The starting design is a nanobody of 124 residues, set against an AraC effector-binding domain-containing protein from Bacilli.

The target sequence is: MELTIISSVRTNNFNDDRLMEKIAGLWKEASSHLNQNQIIYGVYHNYESDYKGDYTLSIAIEDSQGNPSLKIPKNGNYEIVHVDTTDEQGVVHTWKKIWESEDSRTLTRAYTYDFEKYYPNGDIEIYIAIEH

The starting nanobody is: QVQLVESGGGLVQTGDSLRLSCAASGRTSSLNGMGWFRQAPGKERELVAAITIIKGTTYYADFAKGRFTISRDNAKNMLYLRMSSLKPEDTAVYYCAAVHAYTGLTEEEMYVYWGQGTQVTVSS

In silico complex, binder last:
Amino acid sequence: MELTIISSVRTNNFNDDRLMEKIAGLWKEASSHLNQNQIIYGVYHNYESDYKGDYTLSIAIEDSQGNPSLKIPKNGNYEIVHVDTTDEQGVVHTWKKIWESEDSRTLTRAYTYDFEKYYPNGDIEIYIAIEH
Amino acid sequence: QVQLVESGGGLVQTGDSLRLSCAASGRTSSLNGMGWFRQAPGKERELVAAITIIKGTTYYADFAKGRFTISRDNAKNMLYLRMSSLKPEDTAVYYCAAVHAYTGLTEEEMYVYWGQGTQVTVSS
């Protein structure tokens, strides 16, 4: 899967006092390059360690110009989780469930590329890279 | 750029209904959510209600559930807040706000565009 990065930020979910400002700025920076008729990807990559460490979050779209910024392996193994969009904190709660599964060793994450897919119809899925 | 202009505030009596309006203009196609916030004297600004633009999914603060209704007219780029059974504690400046992100609509920090506010005063 070949993607073009539109905007990126480096942050940490537990140690960055400006996390929410960075996320808001990330979407604002991307906004001039997005439309509502395409799938939008929120890509988590360049992990320092596990989910408690620093990471890069990038807003990306499918590459159409033959010059992708990211190449995510098509043959990777993913756990796919549908987000409950009626939940006001659905994305956050979904990630918390993923972290709980990881802590209990029910899920073994690869920490390569993980991503949120935002569909034109408003549906949201989270793809988690897993190890065998 | 997005600009937001609220209207419809005023002085009302306890038990009255009131509808607030917010006209959005500029590059509104980049928005994915809108909301209403309020700030009473001496208090922090707080969420009243939010709505997603694509699905029209709504979120309400507990004090607003059953009394307030957020809605949007996509063709007119208008956001509304219908308030019923108004109480003196609903007295506040009400702000329209908008967000680019697809998530975090209940988090004030996610909102990047804000109106100037409209005063609602509910007398006993």
């Amino acid at each position: 899967m070949e993607l073009t990065i539109i905007s990126s930020v480096r942050t940490n979910n537990f140690n960055d006092d400006r996390l929410m400002e960075k996320i808001a700025g990330l979407w604002k920076e991307a906004s001039s390059h997005l439309n509502q008729n395409q799938i939008i990807y929120g890509v988590y990559h360049n992990y320092e360690s596990d989910y408690k460490g620093d990471y890069t979050l990038s807003i990306a779209i499918e590459d159409s110009q033959g010059n992708p910024s990211l190449k995510i392996p098509k043959n990777g193994n993913y756990e796919i989780v549908h987000v409950d969009t009626t939940d006001e904190q659905g994305v956050v709660h979904t990630w918390k469930k993923i972290w709980e599964s990881e802590d209990s060793r029910t899920l073994t994450r690869a920490y390569t590329y993980d991503f949120e897919k935002y569909y034109p119809n408003g549906d949201i899925e989270i793809y988690i890279a897993i190890e065998h | 750029q997005v600009q937001l202009v609220e209207s419809g505030g005023g002085l009302v009596q306890t038990g009255d209904s009131l509808r607030l309006s917010c006209a959005a203009s500029g590059r509104t196609s980049s928005l994915n959510g809108m909301g209403w916030f309020r700030q009473a004297p001496g208090k922090e600004r707080e969420l009243v209600a939010a709505i997603t633009i694509i699905k029209g999914t709504t979120y309400y603060a507990d004090f607003a559930k059953g009394r307030f209704t957020i809605s949007r007219d996509n063709a007119k780029n208008m956001l509304y807040l219908r308030m019923s059974s108004l109480k003196p504690e609903d007295t506040a400046v009400y702000y329209c706000a908008a967000v680019h992100a697809y998530t975090g609509l209940t988090e004030e920090e996610m909102y990047v565009y804000w109106g100037q506010g409209t005063q609602v005063t509910v007398s006993s």

Every structure and every effect on binding described here is computed, not measured. Residues are numbered sequentially along each chain, without an antibody numbering scheme.

The binder's CDR3 lies along a target helix. Its H100, A101 and Y102 gather around target W27, while its M110 rests against target M20, I23 and A24. CDR1 meets the end of that helix near target S31 and S32. In CDR2, K55 forms a salt bridge with target D123, and Y59 leans on target E88. Each candidate is built on the best design so far, called the working design, and every substitution is in the binder.

Upon A101->L with T106->V, the complex is predicted to form far less readily. Binder A101 originally sits against target W27, and T106 against target E88, but the variant cannot be placed reliably. Leucine may crowd the tryptophan, or the threonine hydroxyl may be missed beside the glutamate. Neither substitution is kept.

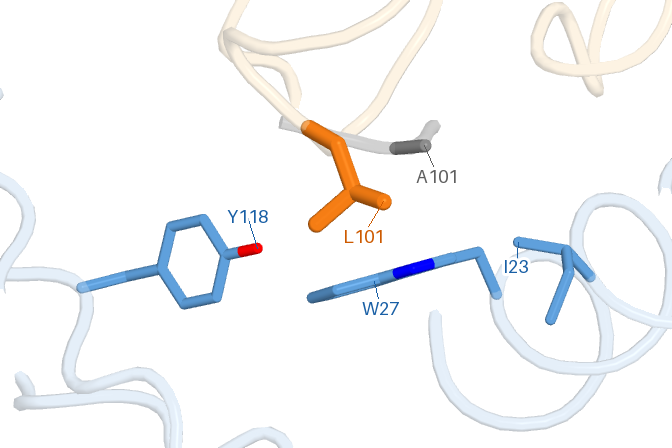
A101->L beside target I23, W27 and Y118, with the old side chain gray, the new one orange and target residues blue. Dashes in these pictures mark polar contacts in a single prediction; only those that persist from model to model count as bonds in the text.

For T103->G with M110->V, computed binding is essentially unaltered. Glycine gives up the contact with target V91, and valine still reaches target M20 but not I23 or A24. CDR2 also adjusts, with binder T57 replacing K55 and Y59 as the hydrogen-bonding partner of target T85. The original side chains at 103 and 110 appear replaceable, but the working design stays as it is.

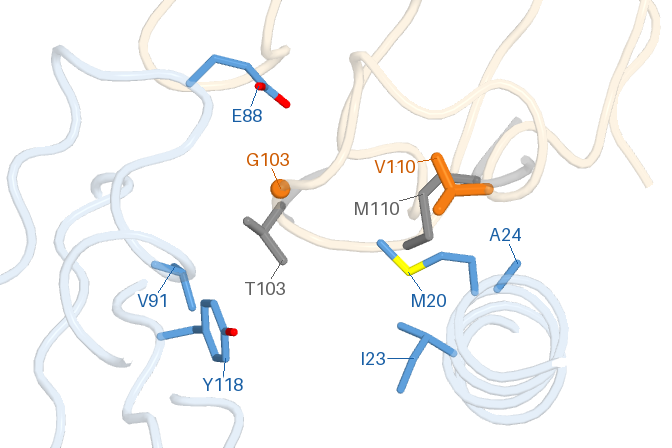
M110->V and T103->G with target M20, I23, A24, E88, V91 and Y118.

The modelled interaction of the S30->A, Y102->S candidate loses a great deal of strength against the working design. Binder S30 normally touches target S31, while the Y102 ring lies among target W27, I40 and Y118. Serine cannot fill that space, which is the likelier cause, although the paired changes and an uncertain pose leave this unproven. The pair is dropped.

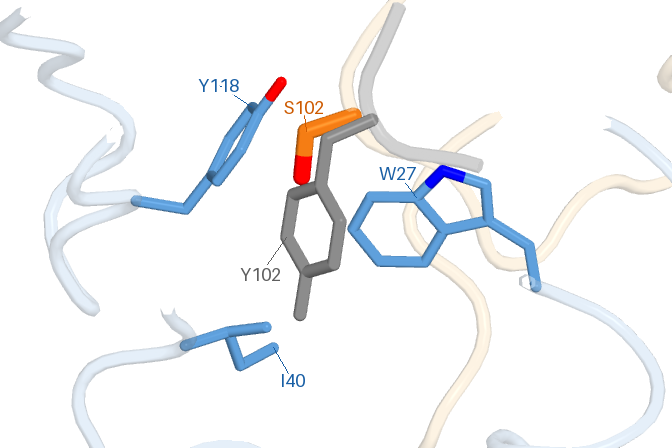
Y102->S with target W27, I40 and Y118.

In simulations, the candidate carrying S29->K and K55->L is predicted to bind far less favorably than the working design, and no dependable pose emerges. Leucine can reproduce neither the salt bridge from binder K55 to target D123 nor its hydrogen bond to target T85. Binder S29 bonds to target Q36 through its backbone, which lysine could in principle also do, so suspicion falls mainly on position 55. Both substitutions are discarded.

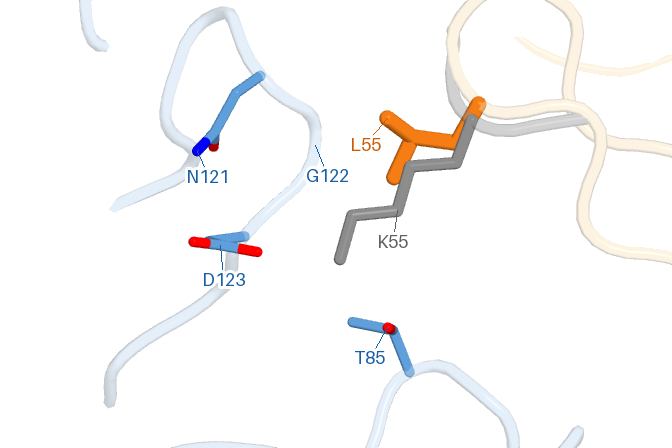
K55->L, laid onto the earlier design's pose, with target T85, N121, G122 and D123.

With R27->A, the complex is expected to form about as readily as before. The arginine lies against target S32 and hydrogen-bonds to its backbone, whereas alanine makes no lasting contact. Since this substitution stands alone, it suggests that those interactions contribute little overall. The working design retains R27.

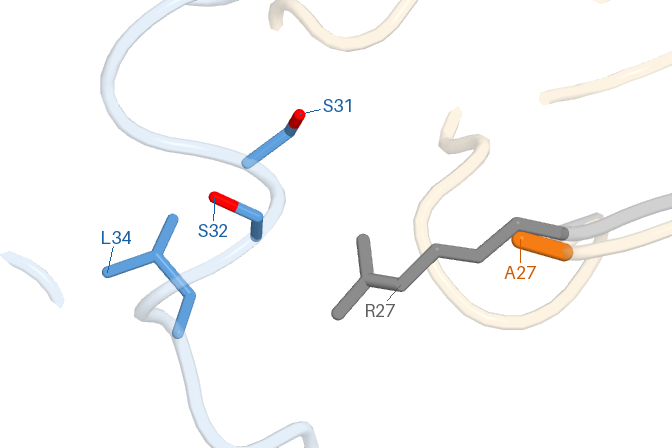
R27->A with target S31, S32 and L34.

The calculation for L31->D with T106->I predicts much weaker binding. In the working design, binder L31 only grazes target Q36, and T106 meets target E88. The variant has no well-defined placement. Position 106 has again exchanged a hydroxyl for hydrocarbon, but a new charge at 31 could equally disturb CDR1. Neither change goes forward.

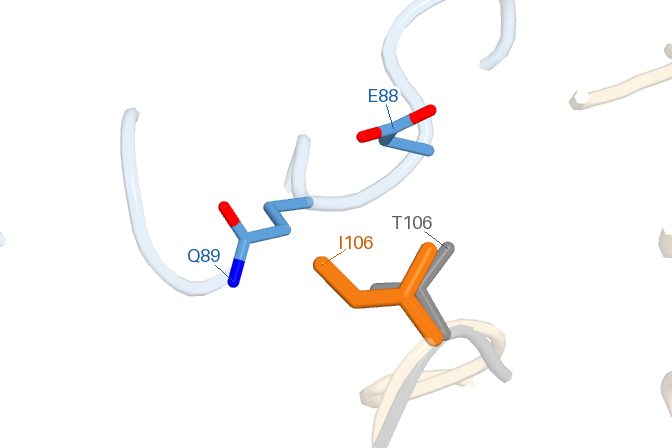
T106->I with target E88 and Q89.

The predicted interaction of the A101->W candidate is far weaker than that of the working design. The alanine methyl group fits directly against target W27, and with an indole in its place the nanobody finds no convincing orientation. Here the loss belongs to a single substitution, and the simplest inference is that position 101 has little room to spare. Alanine stays.

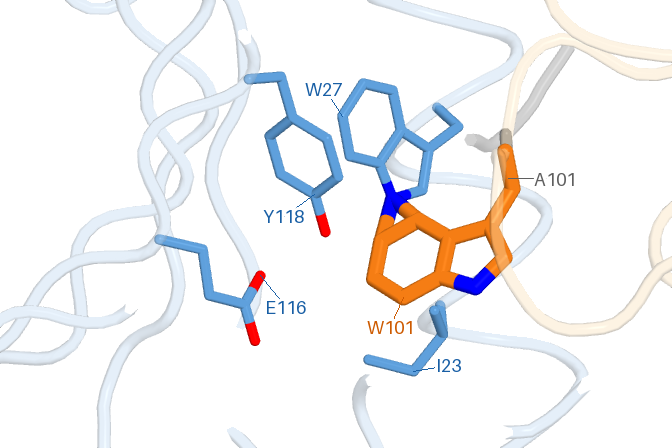
A101->W with target I23, W27, E116 and Y118.

When modelled with the target, the N32->P, A101->I candidate binds much less favorably and is set aside. Binder N32 has no stable target contact to lose, though proline could distort its loop. Isoleucine brings a branched side chain to the spot where alanine meets target W27. The pose is too uncertain to inspect, but the result is consistent with crowding at 101.

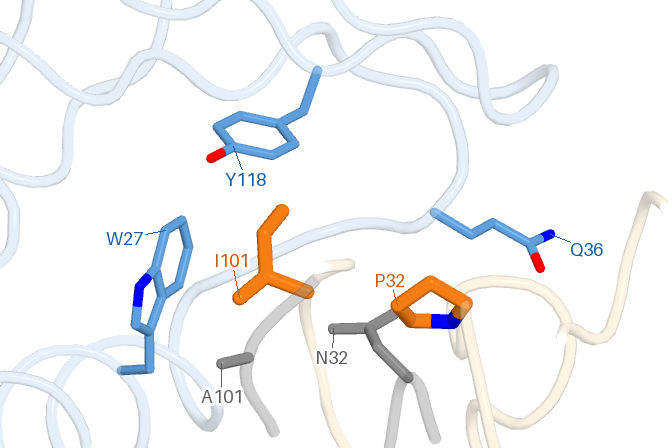
A101->I and N32->P with target W27, Q36 and Y118.

Upon I54->P, the complex is predicted to form less readily. The isoleucine rests against target N121, whereas proline merely brushes target P120. Lost packing on this target loop may account for the decline, as may the constraint that proline places on the CDR2 backbone. I54 is retained.

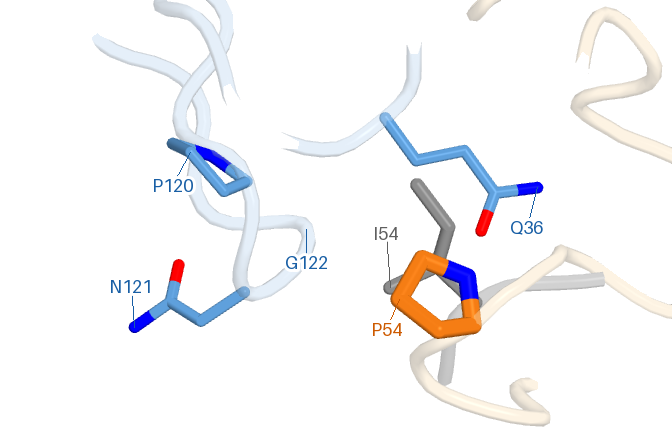
I54->P with target Q36, P120, N121 and G122.

Computed binding for R27->Y with Y102->H is about unchanged. The new tyrosine loses the hydrogen bond to target S32 and only skims the surface nearby. Histidine at 102 preserves the contacts with target W27, I40 and Y118, suggesting that another flat, polar ring can serve there. With no clear gain, the pair is not adopted.

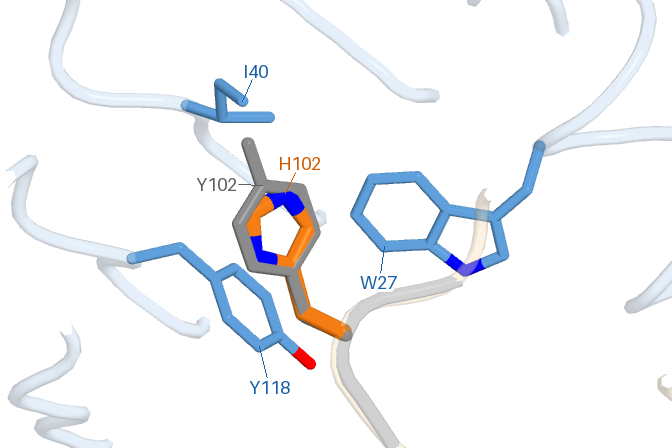
Y102->H with target W27, I40 and Y118.

The modelled interaction of the A101->M, V112->W candidate loses much of its strength. Both substitutions enlarge residues facing the target helix, where binder A101 meets target W27 and binder V112 meets target K28. No trustworthy pose remains. Crowding at 101 could suffice to explain this, so little can be concluded about tryptophan at 112. The working design is unchanged.

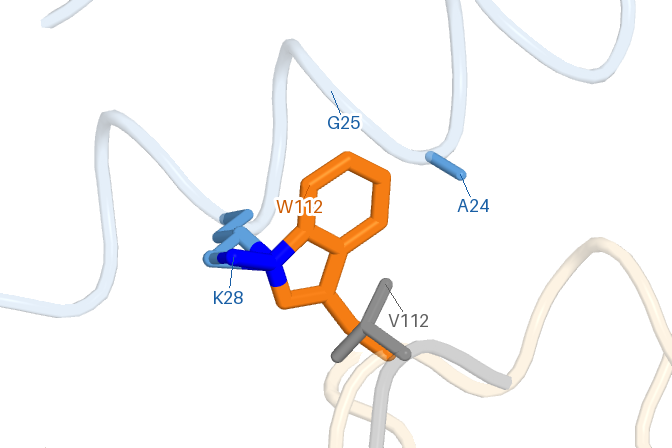
V112->W with target A24, G25 and K28.

In simulations, the I54->V, T103->P candidate is predicted to bind less favorably than the working design, and it is not kept. Valine still touches target N121, and proline keeps the contact with target V91 while also reaching target Y118. These contacts do not explain the loss, though proline might strain the CDR3 backbone.

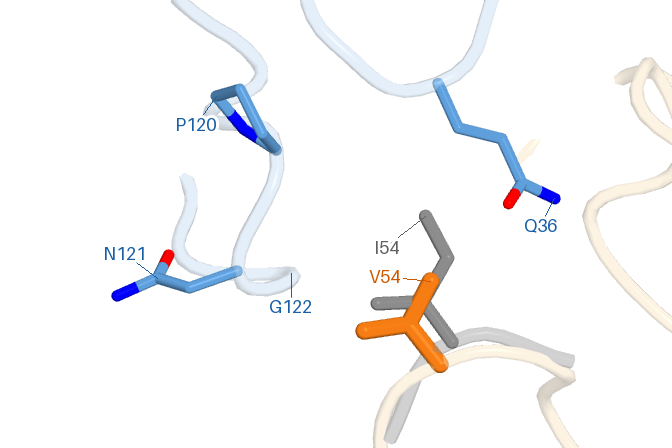
I54->V with target Q36, P120, N121 and G122.

With H100->S and Y102->D, the complex is expected to form far less readily. Binder H100 ordinarily spans target W27, K28 and S31, and Y102 also adjoins that tryptophan. The candidate removes both rings and puts a carboxylate at a position facing largely nonpolar side chains. Either change could be costly, and the unresolved pose cannot distinguish them. Both original residues remain.

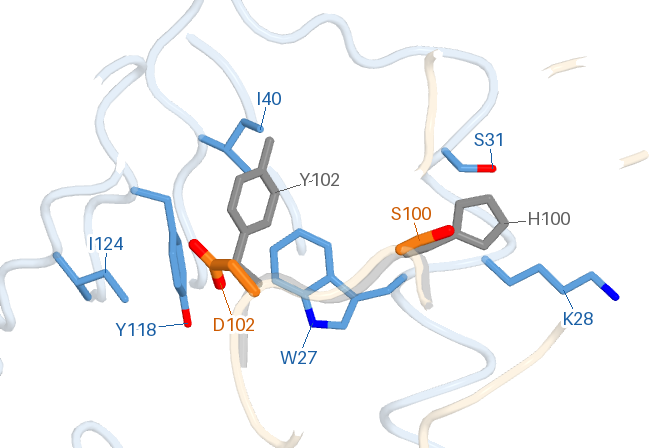
H100->S and Y102->D, laid onto the earlier design's pose, with target W27, K28, S31, I40 and Y118.

For Y102->F with M110->E, computed binding is much weaker, and the binder's placement becomes unreliable. Phenylalanine keeps the ring that meets target W27 and Y118 but lacks the hydroxyl. Glutamate introduces a charge where methionine covers the nonpolar target residues M20, I23 and A24. Since valine was tolerated at 110, burial of that charge is a plausible cause, although a need for polarity at 102 is not excluded. The pair is dropped.

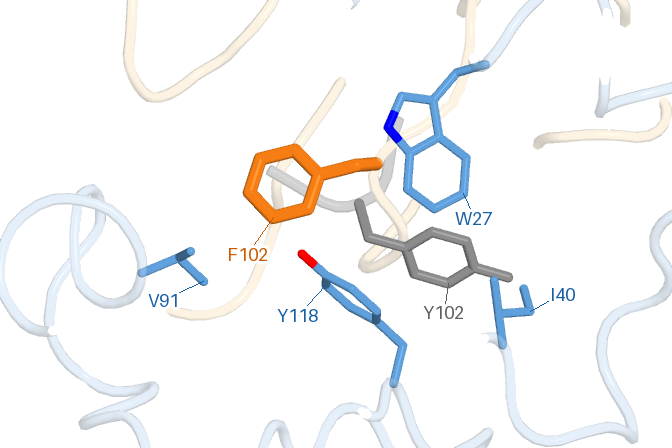
Y102->F with target W27, I40, V91 and Y118.

The predicted interaction of the N32->Y, G104->Y candidate gains strength, and it becomes the working design. Neither original residue has a persistent contact with the target. Binder Y104 now lies against target M20 and V92, while Y32 only grazes target I124, and binder E107 lets go of target M20. The new hydrophobic packing at 104 probably supplies the gain, but the two substitutions are not tested separately.

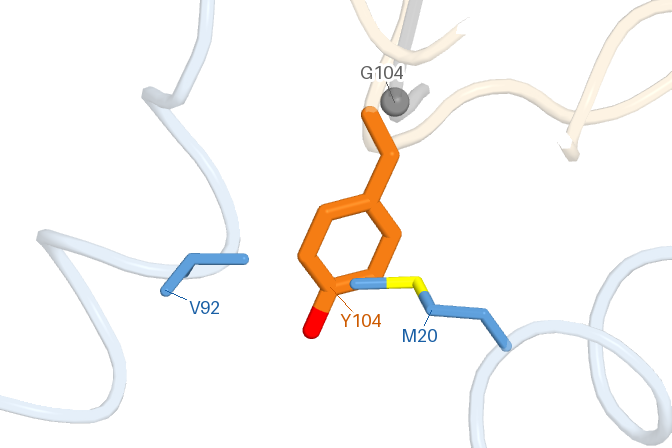
G104->Y with target M20 and V92.

In the modelled complex, the S29->D, T103->Y candidate binds more favorably than this new working design, and both substitutions are carried forward. Where threonine reached only target V91, binder Y103 also covers target I23 and W27 and hydrogen-bonds to the tryptophan. Binder D29 loses the backbone hydrogen bond to target Q36, keeping light contact there and at target N35. Elsewhere, binder R27 gains a hydrogen bond to the backbone of target L34, and binder Y59 loses its bond to target T85. Fuller packing around the tryptophan is an attractive explanation, though D29 may share in the effect.

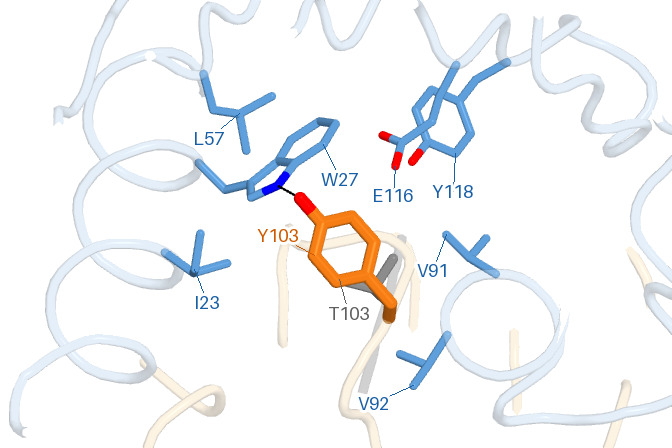
T103->Y with target I23, W27, V91 and neighboring residues.

Upon Y32->R, the complex is predicted to form more readily, and arginine enters the working design. In place of the tyrosine's glancing contact with target I124, binder R32 lies against target L34 and hydrogen-bonds to its backbone, a role that binder R27 gives up. Binder E107 regains target M20, while binder I54 and Y102 lose touch with target Q36 and I40, respectively. Arginine's long reach and hydrogen-bond donors plausibly suit a helix end, where backbone carbonyls often lack partners.

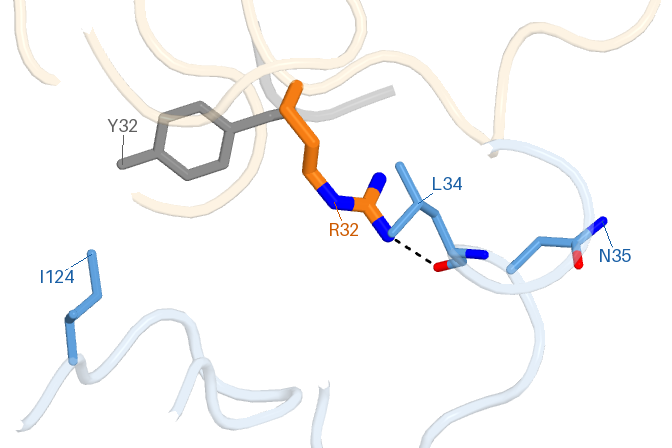
Y32->R with target L34, N35 and I124.

The calculation for Y59->L predicts practically unaltered binding. Leucine rests against target E88 just as tyrosine does. Binder Y59 has already lost its hydrogen bond to target T85, so simple packing may be all that this position now provides. The working design keeps its tyrosine.

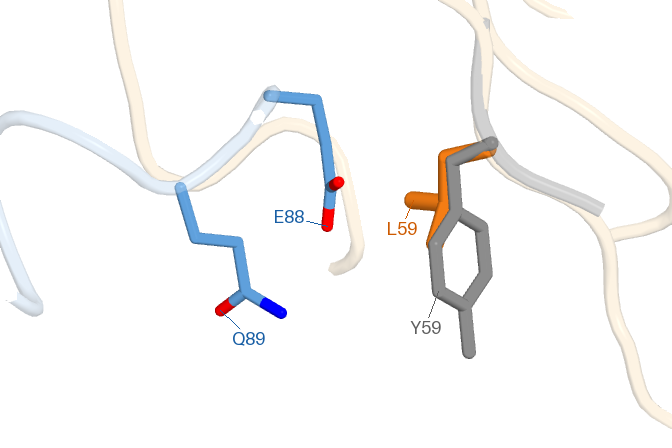
Y59->L with target E88 and Q89.

The best design overall carries S29->D, N32->R, T103->Y and G104->Y. It has a confidently modelled interface and is predicted to bind far better than the starting nanobody.

Its sequence is: QVQLVESGGGLVQTGDSLRLSCAASGRTDSLRGMGWFRQAPGKERELVAAITIIKGTTYYADFAKGRFTISRDNAKNMLYLRMSSLKPEDTAVYYCAAVHAYYYLTEEEMYVYWGQGTQVTVSS

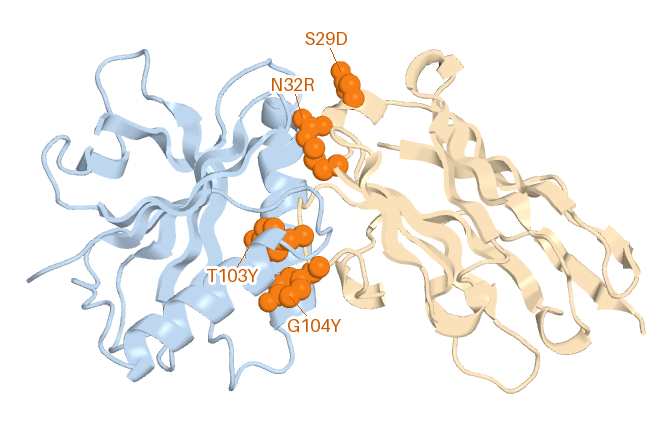
The whole final complex, with the target pale blue, the binder pale orange and the side chains that differ from the start shown as orange spheres.

The predictions favor a binder whose CDR3 surrounds target W27 with rings while staying small at position 101. Histidine at 100, alanine at 101 and tyrosines at 102 and 103 form this core, and histidine also appears acceptable at 102. Beside it, the nonpolar target surface around M20, I23 and V92 is served by tyrosine at binder position 104 and a hydrophobic residue, methionine or valine, at 110. Both added CDR3 tyrosines arrived with companion substitutions, so their value is inferred from their contacts.

Around that core, the predictions favor arginine at binder position 32 to engage the backbone of target L34, isoleucine at 54 against target N121, and probably lysine at 55 to pair with target D123. Binder positions 27 and 59 are more permissive. The clearest things to avoid are bulk at 101 and proline at 54. Paired substitutions give more tentative warnings against removing the rings at 100 and 102, placing a negative charge at 110, losing the positive charge at 55, or exchanging threonine at 106 for a purely hydrophobic side chain.